# Mutating a minibinder against a DUF4176 protein

A glutamine on one of the target's helices sat in the middle of this site, offering hydrogen bonds through both side chain and backbone. The target was a DUF4176 domain-containing protein from Eubacteriales, and the binder had 65 residues. All structures and binding outcomes here were computed, and none was measured.

Target: MVMNKKIEQLLPIGTVVRIKGAKKRIMIHGIMIKIGDTNYDYAGVLYPEGLLGTESQIAFQAEDIDKIDFIGFIDAERQAFIAEQVIKQESEESNE

Starting binder: SWRDLEFTPEEQAVLERFRRAQRRYLAQVAASAGGGAEPEVTEEALEAFVASQRVYVEAVRRARQ

Predicted structure:
Amino acid sequence: MVMNKKIEQLLPIGTVVRIKGAKKRIMIHGIMIKIGDTNYDYAGVLYPEGLLGTESQIAFQAEDIDKIDFIGFIDAERQAFIAEQVIKQESEESNE
Amino acid sequence: SWRDLEFTPEEQAVLERFRRAQRRYLAQVAASAGGGAEPEVTEEALEAFVASQRVYVEAVRRARQ
């Protein structure tokens, strides 16, 4: 099952995934990324190389993930951070 | 703060299910380094992760009230 776009289903940073159309695996190092006018679920770097320069980063959507090879570190701090983002989004939508 | 969040007994059970899933996965990772089977992120583990996240959403919502 591929995780969908909901904030509460976002994978943690440090997660290693396989992306449609790519031979190299990607490690997630950013979430909820805006580039220009486009929102992306994730930003990542090549695994195992990591960040080689700003040009080596890849933005992608949850739907682009074919497989999850490793779920990154999850603790109470990370879970609370995401929960705050879910509530913030709900508040913004209610005020619409 | 996230350190002060409180959980109901039902929520604690969900969080414990997720902790067990994490332990199983990490054991697979360790075994893989020793030449064992490749680790697998199962549907069960992903479901437990999502359920854990929903518990945190509810706990934060209560803390804000």

The binder's first helix set Phe18 and Tyr25 against target Ile74 and Phe70, respectively. Its second helix ran past that glutamine, Gln79, and along target Ala83, Val86 and Ile87. Each trial mutated the best design so far, the incumbent.

## Trial 1: Q22R and Q53N

The predicted effect of Q22R with Q53N was favorable, and both were carried forward. In the second helix, Gln53 had hydrogen-bonded to target Arg78 and the Gln79 backbone; the shorter Asn53 bonded to target Gln79 and the Glu8 backbone. In the first helix, residue 22 still only grazed target Ile74. The shorter amide may have fitted better, though neither mutation was tested alone.

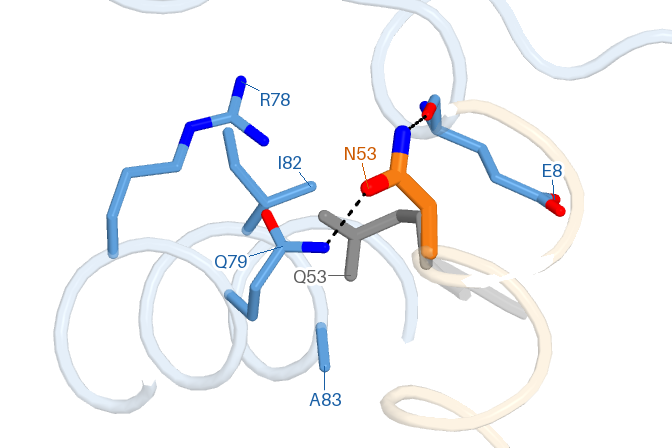
Q53N near target Glu8, Arg78 and Gln79, with the old side chain gray, the new one orange and target residues blue. Throughout, dashed lines are the polar contacts of just the one model drawn; the description keeps to bonds found in a majority of the models.

## Trial 2: G36Q and T42S

Predicted affinity following G36Q and T42S turned out higher, making this the incumbent. Neither loop residue 36 nor helical residue 42 held a steady contact before or after. Elsewhere, binder Glu38 gained a salt bridge to target Arg18, and binder Val41 a backbone hydrogen bond to target Ile68, so the benefit may have been indirect.

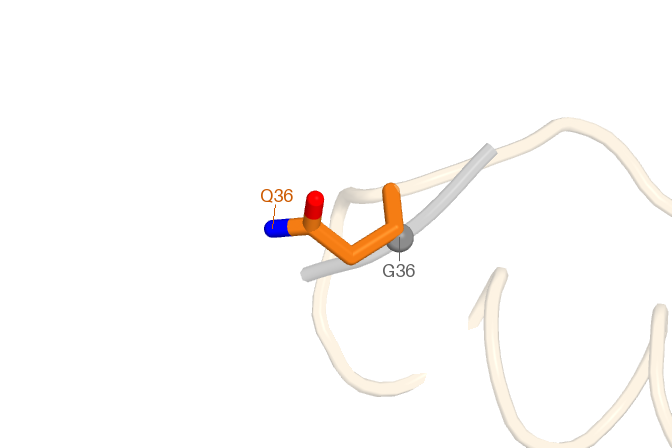
G36Q, with no target residue close enough to draw.

## Trial 3: V57A and V60T

The V57A, V60T variant was a weaker predicted binder than the incumbent. Along the second helix, Ala57 kept target Ala83 but lost Val86, while Thr60 kept target Ile87 but lost Ala83. Shrinking one valine and making the other polar probably covered this nonpolar stripe less well.

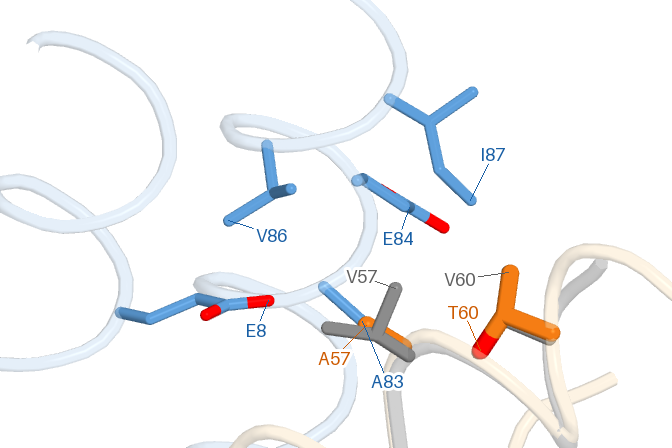
V57A and V60T beside target Ala83, Val86 and Ile87.

## Trial 4: V50I and N53Y

With V50I and N53Y, modelled binding came out far weaker. Binder Val50 had rested on target Gln9, with Asn53 bridging target Glu8 and Gln79. The variant could not be placed reliably, so crowding by the tyrosine ring is only a guess.

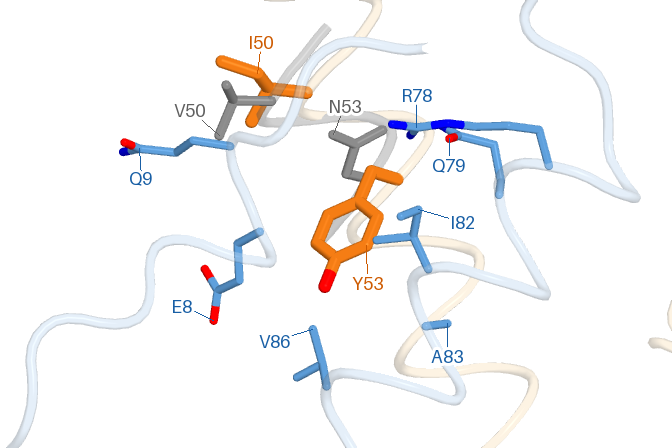
N53Y and V50I with target Glu8, Gln9 and Gln79.

## Trial 5: F49L and S52N

For F49L with S52N, the computed verdict was unfavorable. Binder Phe49 had nestled among target Leu10, Leu11, Pro12, Ile71, Ile74 and Arg78, whereas leucine reached only Ile74. Binder Asn52 preserved the serine's hydrogen bond to target Gln79, leaving lost packing with nothing to replace it as a plausible cause.

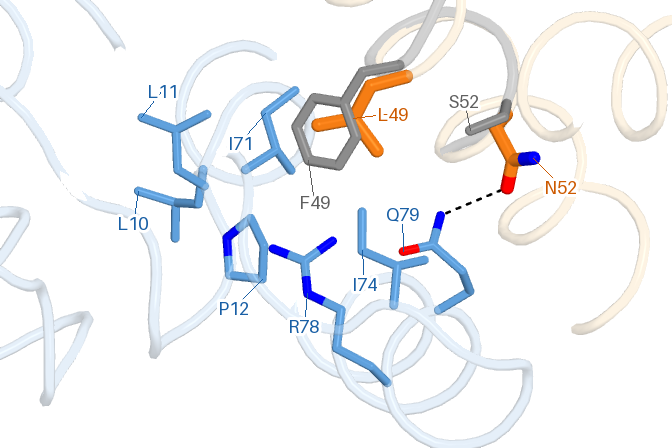
F49L and S52N with target Leu11, Ile74, Arg78 and Gln79.

## Trial 6: P39K, F49M and R64F

With P39K, F49M and R64F, binding was predicted to deteriorate sharply. At the start of the second helix, Lys39 lost proline's backbone hydrogen bond to target Lys67 and its contact with Asp69. At the far end, Phe64 lost arginine's salt bridge to target Glu84 and its contact with Ile87. Binder Met49 retained only target Leu11 and Ile74. Any of these losses could have contributed.

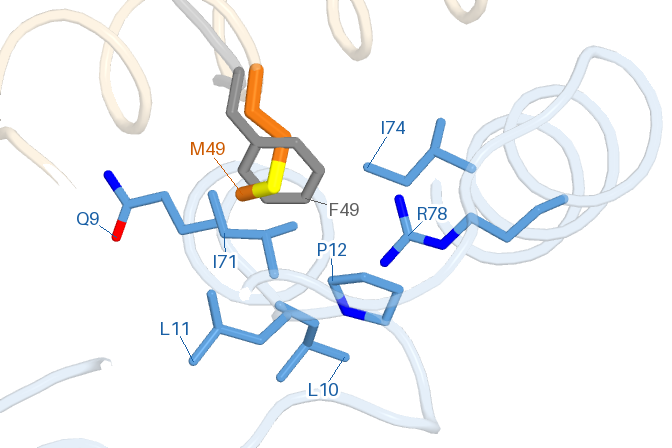
F49M among target Leu10, Leu11, Pro12 and Ile74.

## Trial 7: L5I, V29T and R64N

The predicted effect of L5I, V29T and R64N was roughly neutral, and the incumbent stayed. Binder residues 5 and 29 still only brushed target Ala80 and Phe70, respectively. Asn64 gave up the salt bridge to target Glu84, suggesting that this pairing at the binder's end was dispensable.

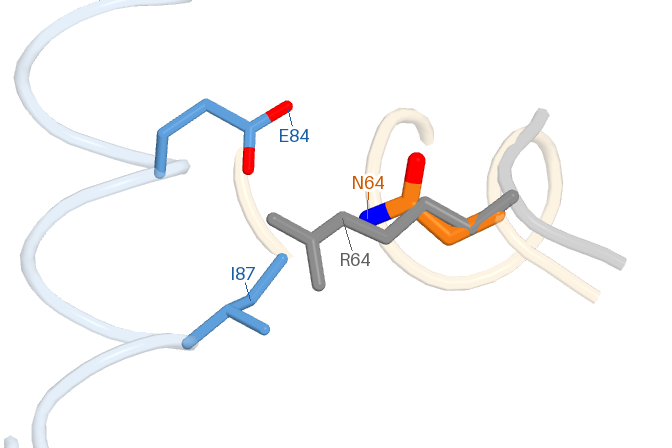
R64N beside target Glu84 and Ile87.

## Trial 8: F18L, P39E and V57I

Computed affinity following F18L, P39E and V57I turned out lower. Binder Leu18 and Ile57 kept their predecessors' partners, but Glu39 lost the hydrogen bond to target Lys67 and scarcely reached Asp69, perhaps repelled by its like charge. Binder Phe49 also lost target Leu10 and Ile71.

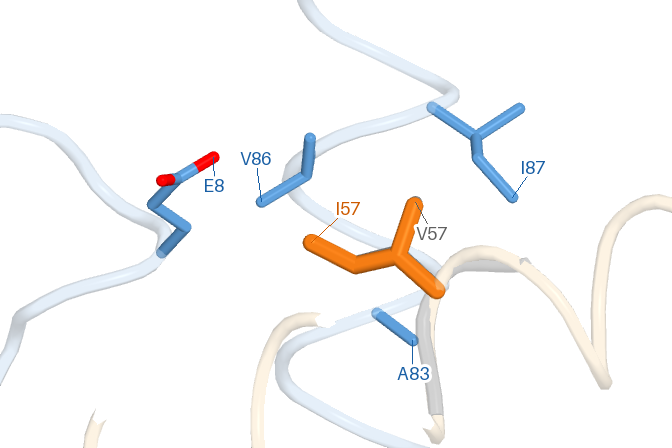
V57I with target Ala83, Val86 and Ile87.

## Trial 9: A30G, Y56F and V60I

The A30G, Y56F, V60I variant was modelled as a much weaker binder. Binder Phe56 still lay against target Ala76 and Gln79, Ile60 added target Glu84, and residue 30 remained outside the interface, so the local contacts explain little. Glycine may have loosened the first helix, where Leu26 lost target Phe70, or the tyrosine hydroxyl may have mattered.

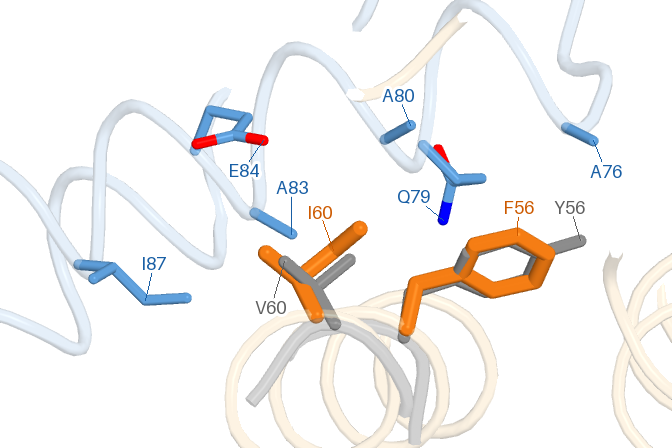
Y56F and V60I along target Ala76, Gln79, Ala83 and Ile87.

## Trial 10: P39K and N53Y

With P39K and N53Y, predicted binding came out far weaker than the incumbent's. No trustworthy arrangement emerged, leaving the fate of the hydrogen bonds to target Lys67, Glu8 and Gln79 unknown. The same happened with Tyr53 in trial 4, but not with Lys39 in trial 6, which points toward the bulky ring.

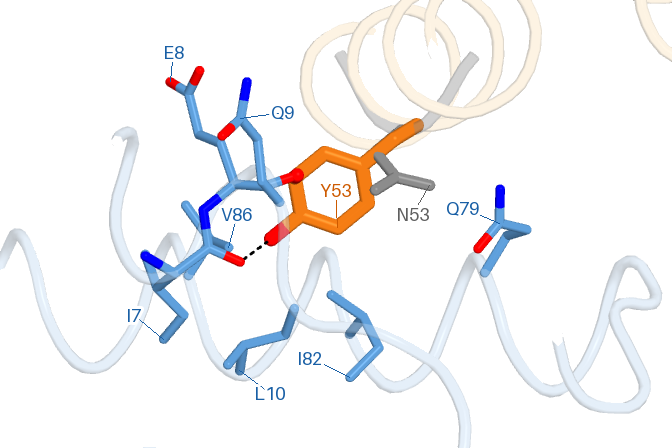
N53Y with target Glu8, Gln79 and Ile82.

## Trial 11: Y25F and V57L

For Y25F with V57L, the modelled verdict was unfavorable. Without a hydroxyl, binder Phe25 stayed on target Phe70 but lost both the packing and the backbone hydrogen bond at target Ile71. Binder Leu57 additionally reached target Ile87, apparently without compensating.

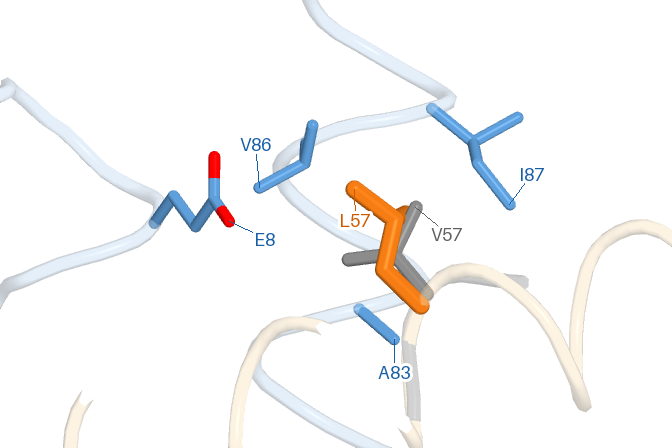
V57L beside target Ala83, Val86 and Ile87.

## Trial 12: Q36G, F49E and N53Q

For the Q36G, F49E, N53Q variant, binding was expected to deteriorate. Binder Glu49 kept target Ile74 and gained a salt bridge to Arg78 and a hydrogen bond to Gln79, but shed the ring's other contacts. A charge probably suited this largely greasy patch poorly. The reversions cloud that reading: Gly36 still made no steady contact, while Gln53 lost the bond to target Glu8's backbone.

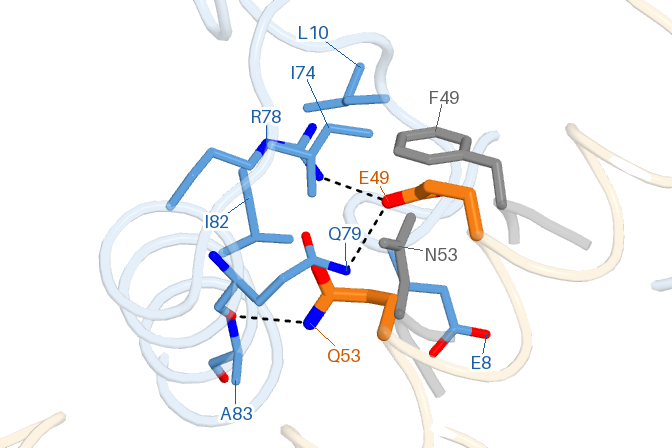
F49E and N53Q with target Glu8, Ile74, Arg78 and Gln79.

## Trial 13: L5Q and Y25G

The computed effect of L5Q with Y25G was unfavorable. In the binder's opening loop, Leu5 had only a glancing contact with target Ala80 to lose. Gly25 surrendered all of tyrosine's hold on target Phe70 and Ile71 and put a flexible residue in a helix, making it the likelier cause.

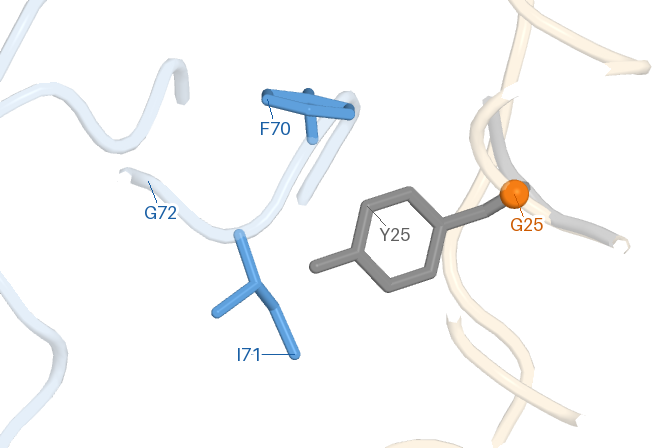
Y25G beside target Phe70, Ile71 and Gly72.

## Trial 14: L46S and Y56V

Predicted affinity following L46S and Y56V turned out much lower. Binder Ser46 hardly reached target Ile68, which leucine had covered, and Val56 kept target Gln79 but lost Ala76. Both mutations stripped nonpolar surface from the second helix, plausibly loosening its fit.

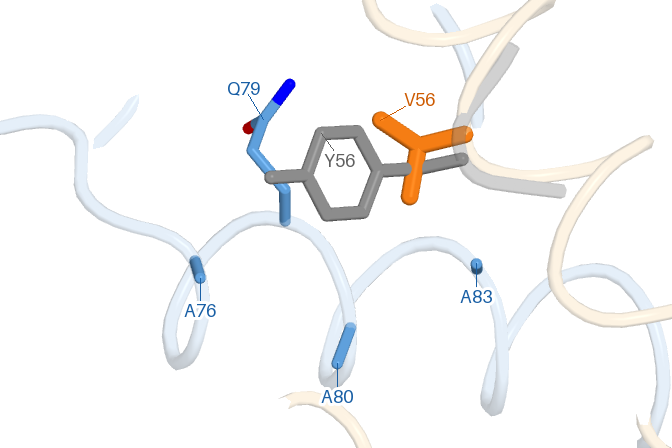
Y56V with target Ala76, Gln79 and Ala80.

## Trial 15: Y56F, V57A and R61L

The Y56F, V57A, R61L variant was a far weaker predicted binder. Binder Phe56 kept tyrosine's partners, Ala57 again lost target Val86, and Leu61 touched target Ile87 but could not replace arginine's salt bridge to Glu90. The packing and charge losses may have added up.

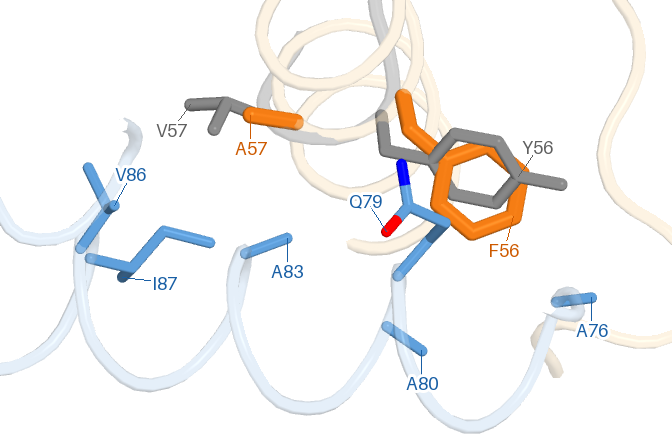
Y56F and V57A along target Ala76, Gln79, Ala83 and Val86.

## Trial 16: Y25F, Y56F and V60I

With Y25F, Y56F and V60I, computed binding came out far weaker. Binder Phe25 again let go of target Ile71, Phe56 held its contacts, and Ile60 added target Ala80. These changes hardly explain so large a drop, although every variant containing Y56F had fared similarly.

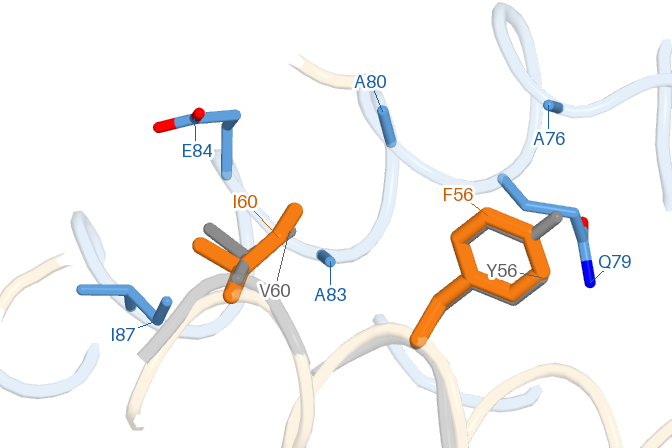
V60I and Y56F with target Ala76, Gln79, Ala80 and Ile87.

## Trial 17: A45H, F49M and V60I

For A45H, F49M and V60I, the predicted verdict was favorable, and all entered the incumbent. Binder His45 reached target Ile71, which alanine had not. Met49 kept only target Ile74 from the ring's partners but added a backbone hydrogen bond to target Gln79, while Ile60 retained only target Ile87. Binder Gln36 also engaged target Lys67 and Asp69, and binder Leu46 met target Leu11, although the contacts gained in trial 2 disappeared.

F49M and V60I had both appeared in much weaker predicted binders. His45 may have compensated for the missing ring, or their earlier companions may have caused those drops.

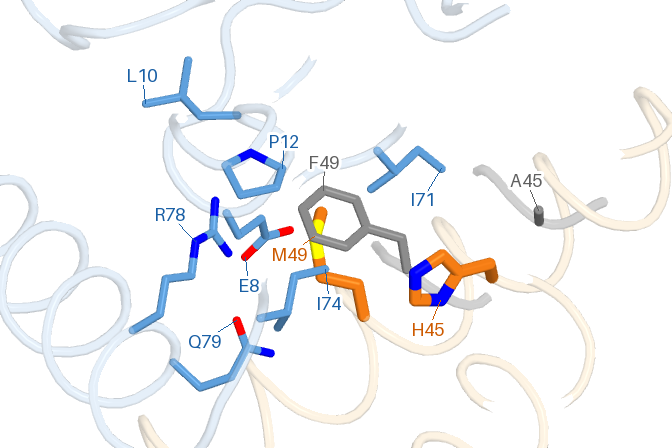
F49M and A45H with target Ile71, Ile74 and Gln79.

## Trial 18: W2V, Y25L and N53S

With W2V, Y25L and N53S, binding was predicted to deteriorate greatly against the new incumbent. Binder Val2 lost tryptophan's contact with target Glu77, and Leu25 kept target Phe70 but lost Ile71. Ser53 hydrogen-bonded to target Gln79 without asparagine's packing against target Glu8 and Ile82. The smaller side chains probably left these patches underfilled.

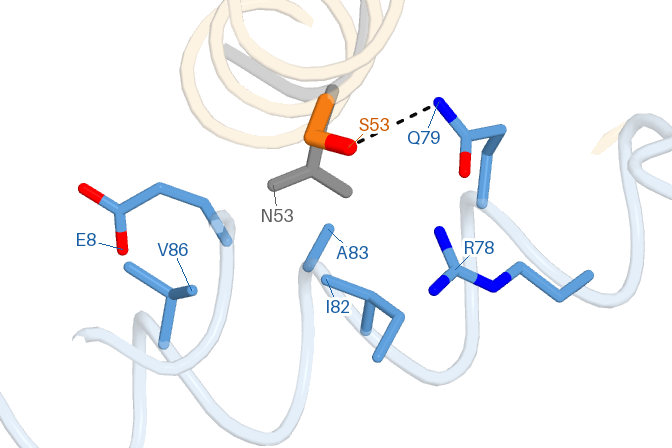
N53S with target Glu8, Gln79 and Ile82.

## What the predictions favor

The best design came from trial 17. It carried Q22R, G36Q, T42S, A45H, F49M, Q53N and V60I, and was predicted to bind far better than the start.

Final binder: SWRDLEFTPEEQAVLERFRRARRRYLAQVAASAGGQAEPEVSEEHLEAMVASNRVYVEAIRRARQ

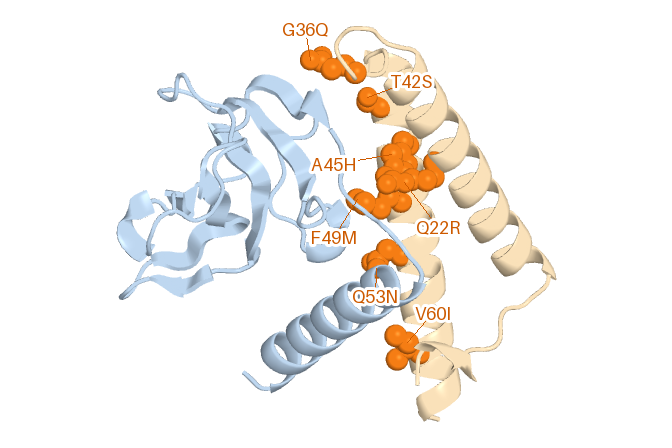
The final complex, with the target pale blue, the binder pale orange and side chains that differ from the start as orange spheres.

Because mutations always came in groups, these preferences are inferences. Around target Gln79, the predictions favor a compact amide at binder position 53, flanked by Ser52 and Tyr56. Against target Phe70 and Ile71, they favor tyrosine at 25, which supplies both a ring for packing and a hydroxyl for the target's backbone. Binder Arg22 and Gln36 added hydrogen bonds nearby in the final model.

The target's Leu11, Ile71 and Ile74 patch appears to want sizeable uncharged side chains: Leu46 with either Phe49 or the His45 and Met49 pairing. Along the target's helix, the predictions favor valine at 57 and valine or isoleucine at 60, with Arg61 opposite target Glu90; Arg64 seemed more expendable.

Above all, they argue against tyrosine at 53 and against replacing Tyr56. Variants that removed Tyr25, replaced Pro39 with a charged residue, shrank 46 or 57, or put a charge at 49 were also predicted to bind more weakly.